# Fitting a nanobody to an RloB domain-containing protein

How can a nanobody grip a surface where exposed hydrophobic side chains sit among acids, bases and backbone polar groups? Covering the greasy parts usually helps, but every polar group buried along the way loses water and needs a new partner. That was the problem posed by this site on an RloB domain-containing protein from Hyphomicrobiales.

Target sequence: MRPPYPRVLIVCEGAKTEVSYFEEIRQKSRIPSVNVRVIHSPLGQEPKQIIEGAEQEFGKTKAFEKVYAVFDRDAHLTYANAIVMAEARDNRFKNDEKRLVGFKAIVSVPSFEFWLLLHFADIKAALHRNAALQELKKYLPEYRKGMKGIFQCTEANLEIAIERAKALKATSFRLPGNDAYTDVHELVISLRNLKK

Starting nanobody: QVQLQESGGGLVQAGGSLRLSCAASGSIFSIAAMGWYRQAPGKEREFVAAIVSDGTTSYADSVKGRFTISRDNAKNTVYLQMNSLKPEDTAVYYCAVRTRFLGGKFYWGQGTQVTVSS

Predicted structure:
Amino acid sequence: MRPPYPRVLIVCEGAKTEVSYFEEIRQKSRIPSVNVRVIHSPLGQEPKQIIEGAEQEFGKTKAFEKVYAVFDRDAHLTYANAIVMAEARDNRFKNDEKRLVGFKAIVSVPSFEFWLLLHFADIKAALHRNAALQELKKYLPEYRKGMKGIFQCTEANLEIAIERAKALKATSFRLPGNDAYTDVHELVISLRNLKK
Amino acid sequence: QVQLQESGGGLVQAGGSLRLSCAASGSIFSIAAMGWYRQAPGKEREFVAAIVSDGTTSYADSVKGRFTISRDNAKNTVYLQMNSLKPEDTAVYYCAVRTRFLGGKFYWGQGTQVTVSS
Repeated sequence: MRPPYPRVLIVCEGAKTEVSYFEEIRQKSRIPSVNVRVIHSPLGQEPKQIIEGAEQEFGKTKAFEKVYAVFDRDAHLTYANAIVMAEARDNRFKNDEKRLVGFKAIVSVPSFEFWLLLHFADIKAALHRNAALQELKKYLPEYRKGMKGIFQCTEANLEIAIERAKALKATSFRLPGNDAYTDVHELVISLRNLKK
Repeated sequence: QVQLQESGGGLVQAGGSLRLSCAASGSIFSIAAMGWYRQAPGKEREFVAAIVSDGTTSYADSVKGRFTISRDNAKNTVYLQMNSLKPEDTAVYYCAVRTRFLGGKFYWGQGTQVTVSS
């Protein structure tokens, strides 16, 4: 019997933090693992490889309707190419039910920890990766990469984090060169709305 | 390459209204944000308003409550409804488009003059 809601593939750069986070959301929302599959990138950790790995994983079954490639920005051409590669794939494949497949890059600048930090602080300026981690630890002193229960620790502030991420995109237009950024809220919203 | 065509500027008395339009054309695979800047003589170009593809807006404090930005995604067109205009709003208004938040380019229009007489 087919699942009652869309099937989502999430391919993450890191094997620990992002995978654990999205898997925790799936489990807490009581979404079956057949509907949301969260994996570490099978082809490597460079942004281009994450896109290629996500497409490869999709092709194994062609069962998914939405594909998300999750990675942190790096400072070089692979990240910019990966965004273009995701755009080129969006609504270009059909799945096993002849539905167009959404294909999105989910990028955080400097890193996934910046998304977590937005749950506790309204950060509008660019941060280095280490600064984002140190600021996060002021609110979550026990935080480490791969820590379990991150969604539970941050869930109470999820709505304000979403608002801050949306506002940051509008702010980046008014302050060209400020590149603090995350798309993770879009993926969280997509998962939250999956059963609706 | 993205081309921007502004329209709707002109002369108006204080308290009046104008509606600016900006249509984007060319190689437009995605437009992440559209917006408006303005520049008065002898001053730096300043932000006025922006609208993101998800509908989120941002306004400069000086125009909040008086200006409204909107967009028509099908036409790749952004609008700026300017109400309760003041002489301080006199400037050249520039349309701007950002194609991506990351790795994208900013494109600027040539500007349209708005003059508010007292």

All structures and binding outcomes here were computed rather than measured. Numbering is sequential along each chain, not an antibody scheme.

The starting binder surrounded target F173 with A33, Y37, F47, A50, A96, R98 and F106. Its Y37 also hydrogen-bonded to the target backbone at F173 and R174, while its CDR2 lay against target K169 and A170.

## 1. A32D/L102D/F106R

Binder A32, in CDR1, had no consistent contact. In CDR3, L102 rested against target Y79, I83, V107, V109 and Y181, and F106 against F173 and P176.

The modelled interaction got stronger, making this the best design so far. The pose shifted, and R106 kept the old packing while adding hydrogen bonds to the backbone of target S172, F173 and L175. D32 found no regular partner, and D102 sat near the like charge of target D179. Arginine looked the likeliest contributor, though the three mutations were not separated.

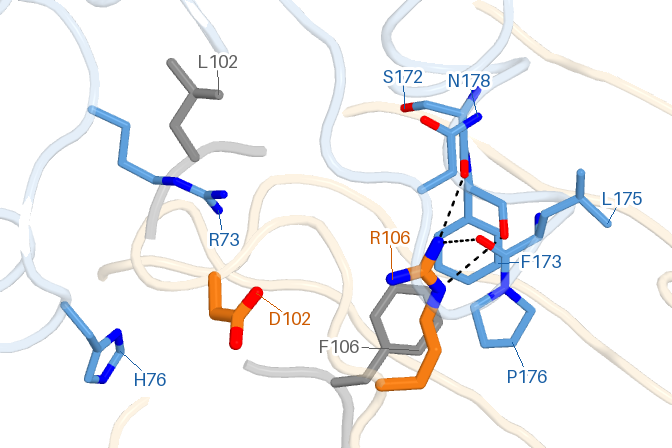
F106R and L102D near target R73, S172, F173, L175 and P176, with the old binder overlaid on the new pose, old side chains gray, new ones orange and target residues blue. In every panel, a dashed line is a polar contact in that particular model; some don't hold up in repeat predictions, and the text doesn't count them.

## 2. S58Q/R98K/D102Y

Binder S58 touched target A170 and hydrogen-bonded to R174. R98 bonded to S172 and the K169 backbone while lying against F173, and D102 was near D179.

This combination was predicted to weaken binding and was dropped. Q58 traded the R174 bond for bonds to target T171 and the A167 backbone, K98 lost the K169 bond, and Y102 made no lasting contact. Binder G104 also lost its backbone bond to target G177. No single mutation could be blamed.

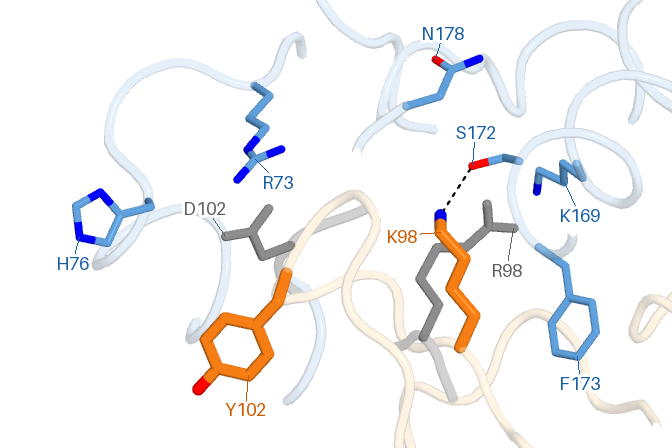
R98K and D102Y with target R73, H76, K169, S172 and F173.

## 3. R106I

Binder R106 lay against target F173 and P176 and bonded to the backbone of S172, F173 and L175.

With isoleucine, the modelled interface deteriorated sharply, so arginine stayed. I106 preserved the packing but none of those hydrogen bonds, and the bond from binder G104 to target G177 disappeared too. Hydrophobic contact alone was apparently not enough here.

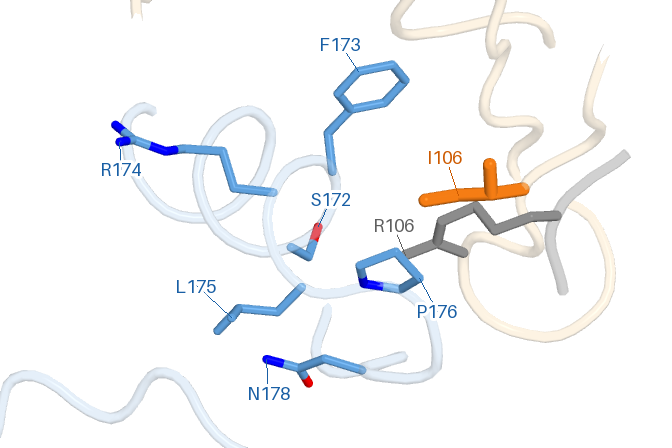
R106I beside target S172, F173, L175 and P176.

## 4. R106Q

Glutamine next replaced the same arginine, with its packing and its bonds to the target backbone.

The change was predicted to destabilize the complex and was not kept. Q106 still touched target F173 and P176 but bonded only to the F173 backbone. Glutamine fell between isoleucine and arginine, suggesting that this position rewarded hydrogen-bond donors, especially a long, charged one able to reach several carbonyls.

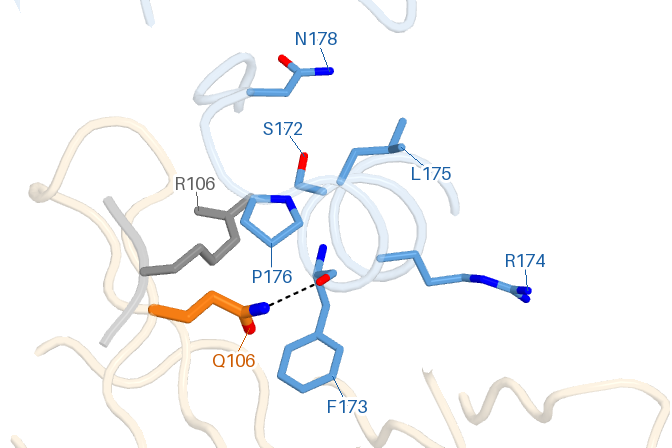
R106Q beside target S172, F173, L175 and P176.

## 5. D102I

Binder D102 sat close to target D179, acid against acid.

The modelled interaction became much weaker, and aspartate was retained. No reliable pose emerged, so contacts could not explain the result. Removing an apparent repulsion was evidently no guarantee of improvement.

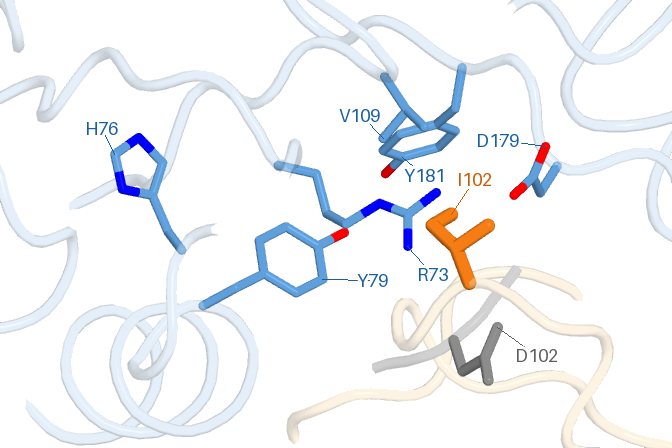
D102I with target R73, Y79, V109, D179 and Y181.

## 6. G103P

Binder G103, in CDR3, only grazed target N178 and D179.

Proline was predicted to strengthen binding and joined the best design so far. It packed against target D179 and Y181, while binder D32 gained a hydrogen bond to Y181 and R100 formed a salt bridge with target E87. The ring probably filled space that glycine left empty, and may have stiffened the loop.

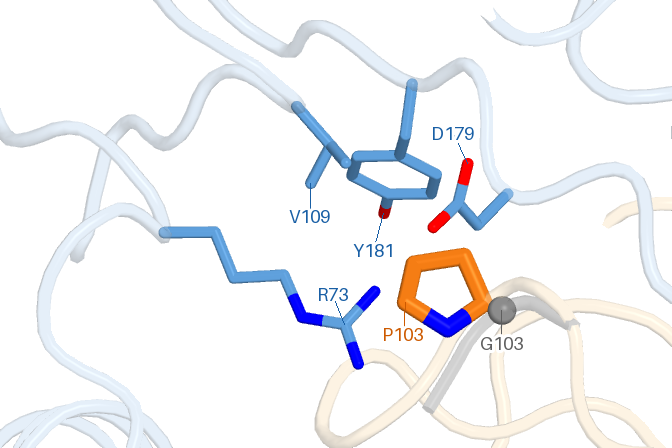
G103P with target R73, V109, D179 and Y181.

## 7. R98E

Binder R98 lay against target K169 and F173, bonding to S172 and the K169 backbone.

Reversing the charge was predicted to destabilize the complex severely, and the mutant was discarded. E98 still bonded to target S172 and reached the F173 backbone, but lost K169. Binder R106 also lost its bond to the S172 backbone. A carboxylate cannot donate hydrogen bonds to carbonyls, which likely made it a poor match for the end of this target helix.

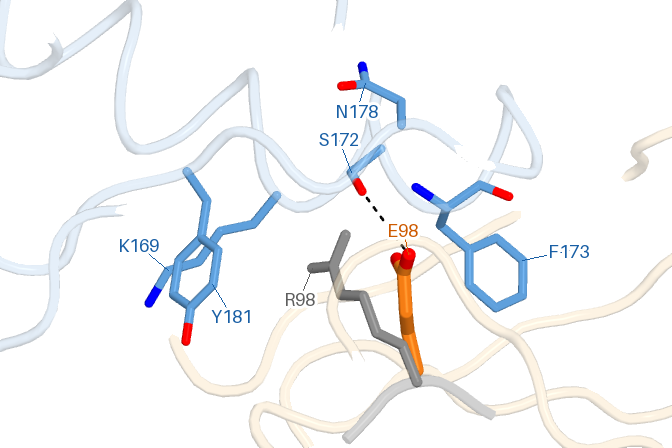
R98E with target K169, S172 and F173.

## 8. T57V

Binder T57, in CDR2, just brushed target A170.

The modelled interface was essentially unchanged, and threonine stayed. V57 had no consistent contact, so swapping a hydroxyl for a methyl at this edge seemed to matter little.

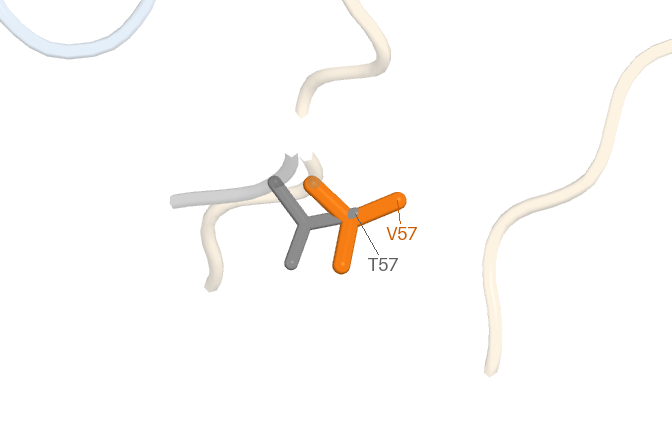
T57V, with no target residue close enough to draw.

## 9. S30Y/G35I/V97A

Binder S30 had no regular partner, while G35 and V97 made only marginal contact with target F173.

Together these mutations were predicted to weaken binding greatly, and none was kept. There was no trustworthy pose to inspect. Isoleucine at 35 might have crowded the space for target F173, but that remained a guess.

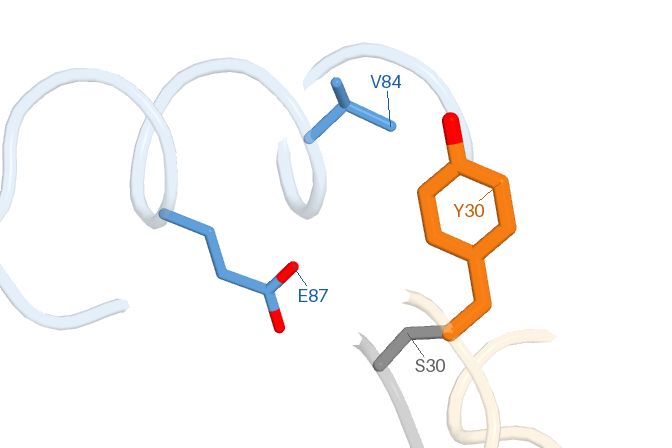
S30Y with target V84 and E87.

## 10. S30F

This time binder S30, which lacked a stable contact, was mutated alone.

Predicted binding stayed about level, so serine remained. F30 packed against target I83, V84 and E87, but binder F29 lost its contact with V84. One ring seemed simply to take over from its neighbor.

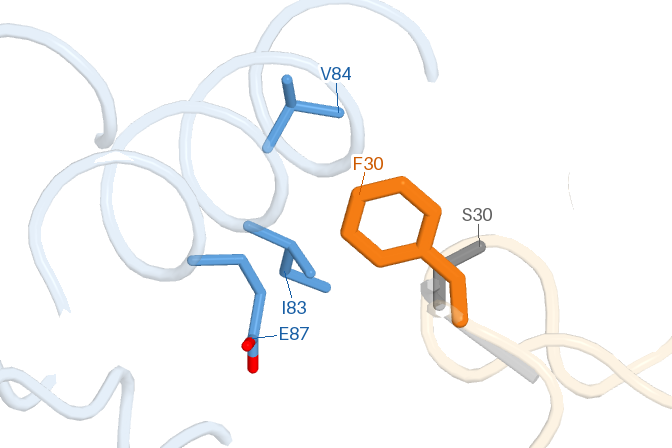
S30F with target I83, V84 and E87.

## 11. P103Q

Binder P103 rested against target D179 and Y181.

The modelled interface improved, and this mutant became the best design so far. Q103 kept that packing and added hydrogen bonds to target R73 and Y79, although binder R100 lost its salt bridge with E87. The amide's polar contacts plausibly outweighed any rigidity that proline had supplied.

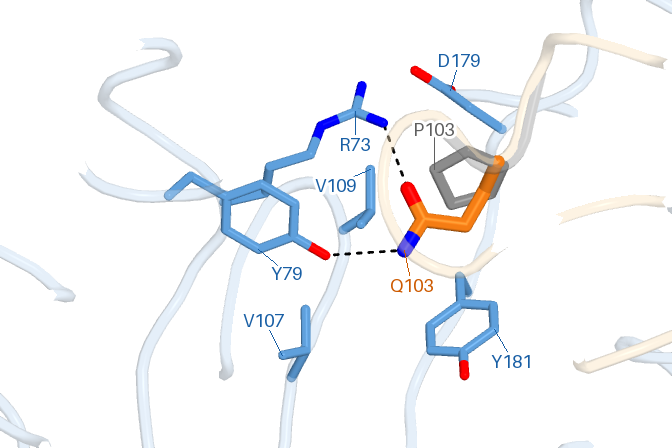
P103Q with target R73, Y79, D179 and Y181.

## 12. D32Y

By now, binder D32 made only slight contact with target Y181.

Tyrosine made the modelled interaction far weaker and was rejected. Y32 packed against target K169 and Y181 and bonded to S172. However, binder R98 exchanged its K169 backbone bond for others, and binder Y37 and S58 lost their packing on target P176 and A170, respectively. The bulky ring may have gained its contacts by disturbing better ones.

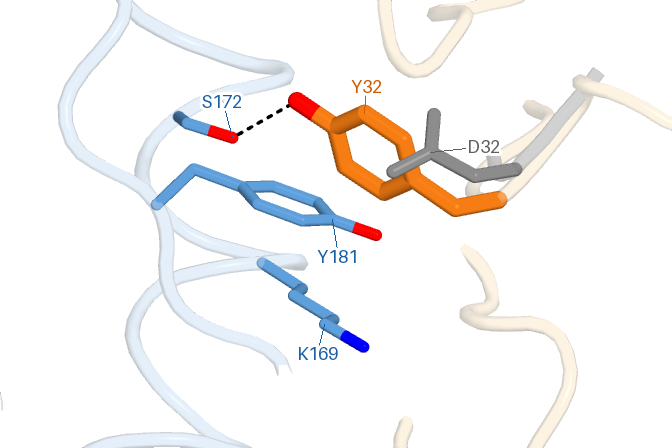
D32Y with target K169, S172 and Y181.

## 13. D32K/A96M/V97I

Binder A96 sat against target F173, while D32 and V97 only skimmed Y181 and F173, respectively.

The modelled interface deteriorated badly, and all three mutations were dropped. No dependable pose was found. Crowding around target F173 or a lysine near target K169 could have contributed, but neither was isolated.

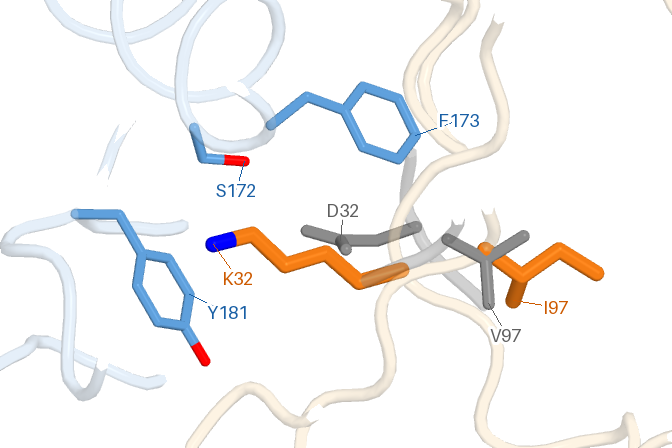
D32K and V97I with target S172, F173 and Y181.

## 14. Q103F

Binder Q103 hydrogen-bonded to target R73 and Y79 while lying against D179 and Y181.

For phenylalanine the prediction was weaker binding, so glutamine stayed. F103 packed against target K169, D179 and Y181 but could not replace the hydrogen bonds. Binder S58 and Y59 also lost their bonds to target R174. Polar reach apparently mattered more here than extra bulk.

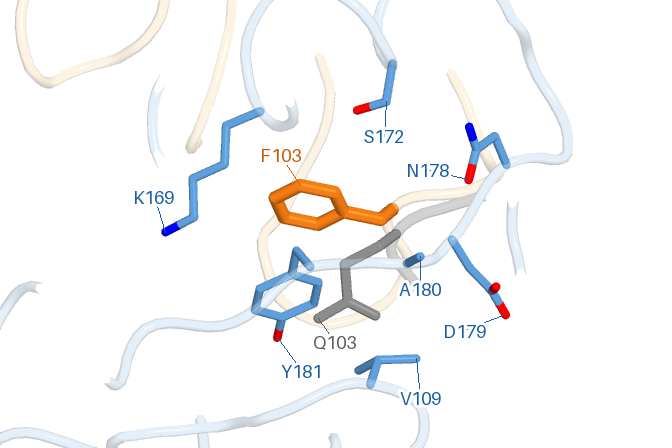
Q103F with target K169, D179 and Y181.

## 15. F29S

Binder F29, in CDR1, lay against target V84 and E87.

The complex was predicted to be about as stable as before, and phenylalanine was kept. S29 hydrogen-bonded to target E87, perhaps offsetting the lost packing.

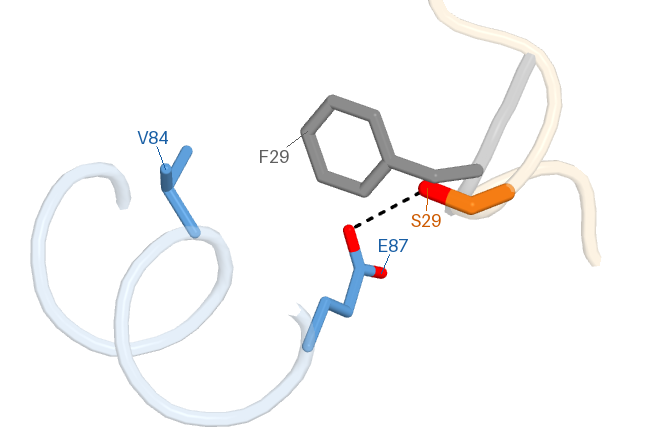
F29S with target V84 and E87.

## What the predictions favor

The best design overall was mutant 11, carrying A32D/L102D/G103Q/F106R. It had a confidently modelled interface and was predicted to bind far more strongly than the start.

Final nanobody: QVQLQESGGGLVQAGGSLRLSCAASGSIFSIDAMGWYRQAPGKEREFVAAIVSDGTTSYADSVKGRFTISRDNAKNTVYLQMNSLKPEDTAVYYCAVRTRFDQGKRYWGQGTQVTVSS

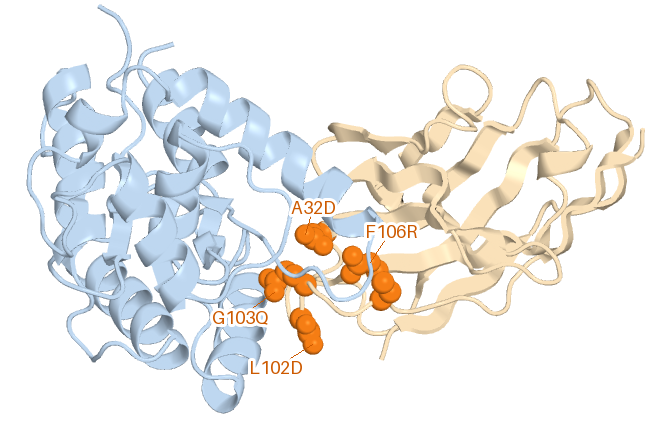
The final complex, with the target pale blue, the binder pale orange and side chains that differ from the start as orange spheres.

The predictions favored enclosing target F173 with small binder residues at 33, 50 and 96 and aromatics at 37 and 47. Arginines at binder 98 and 106 added packing plus hydrogen bonds to the target backbone at K169, S172 and F173, while binder S58 and Y59 held target R174.

Along CDR3, a mostly polar stretch was favored. In the final model, binder D102 formed a salt bridge with target R73, R100 formed one with D183, and Q103 bonded to R73 and Y79. Binder F101 covered target A80, I83 and V84.

Binder positions 29, 30 and 57 tolerated the single mutations tried. The predictions argued against an acid at 98, isoleucine or glutamine at 106, isoleucine at 102, and bulky aromatics at 32 or 103. Added hydrophobic contact tended not to pay when it cost hydrogen bonds to this target.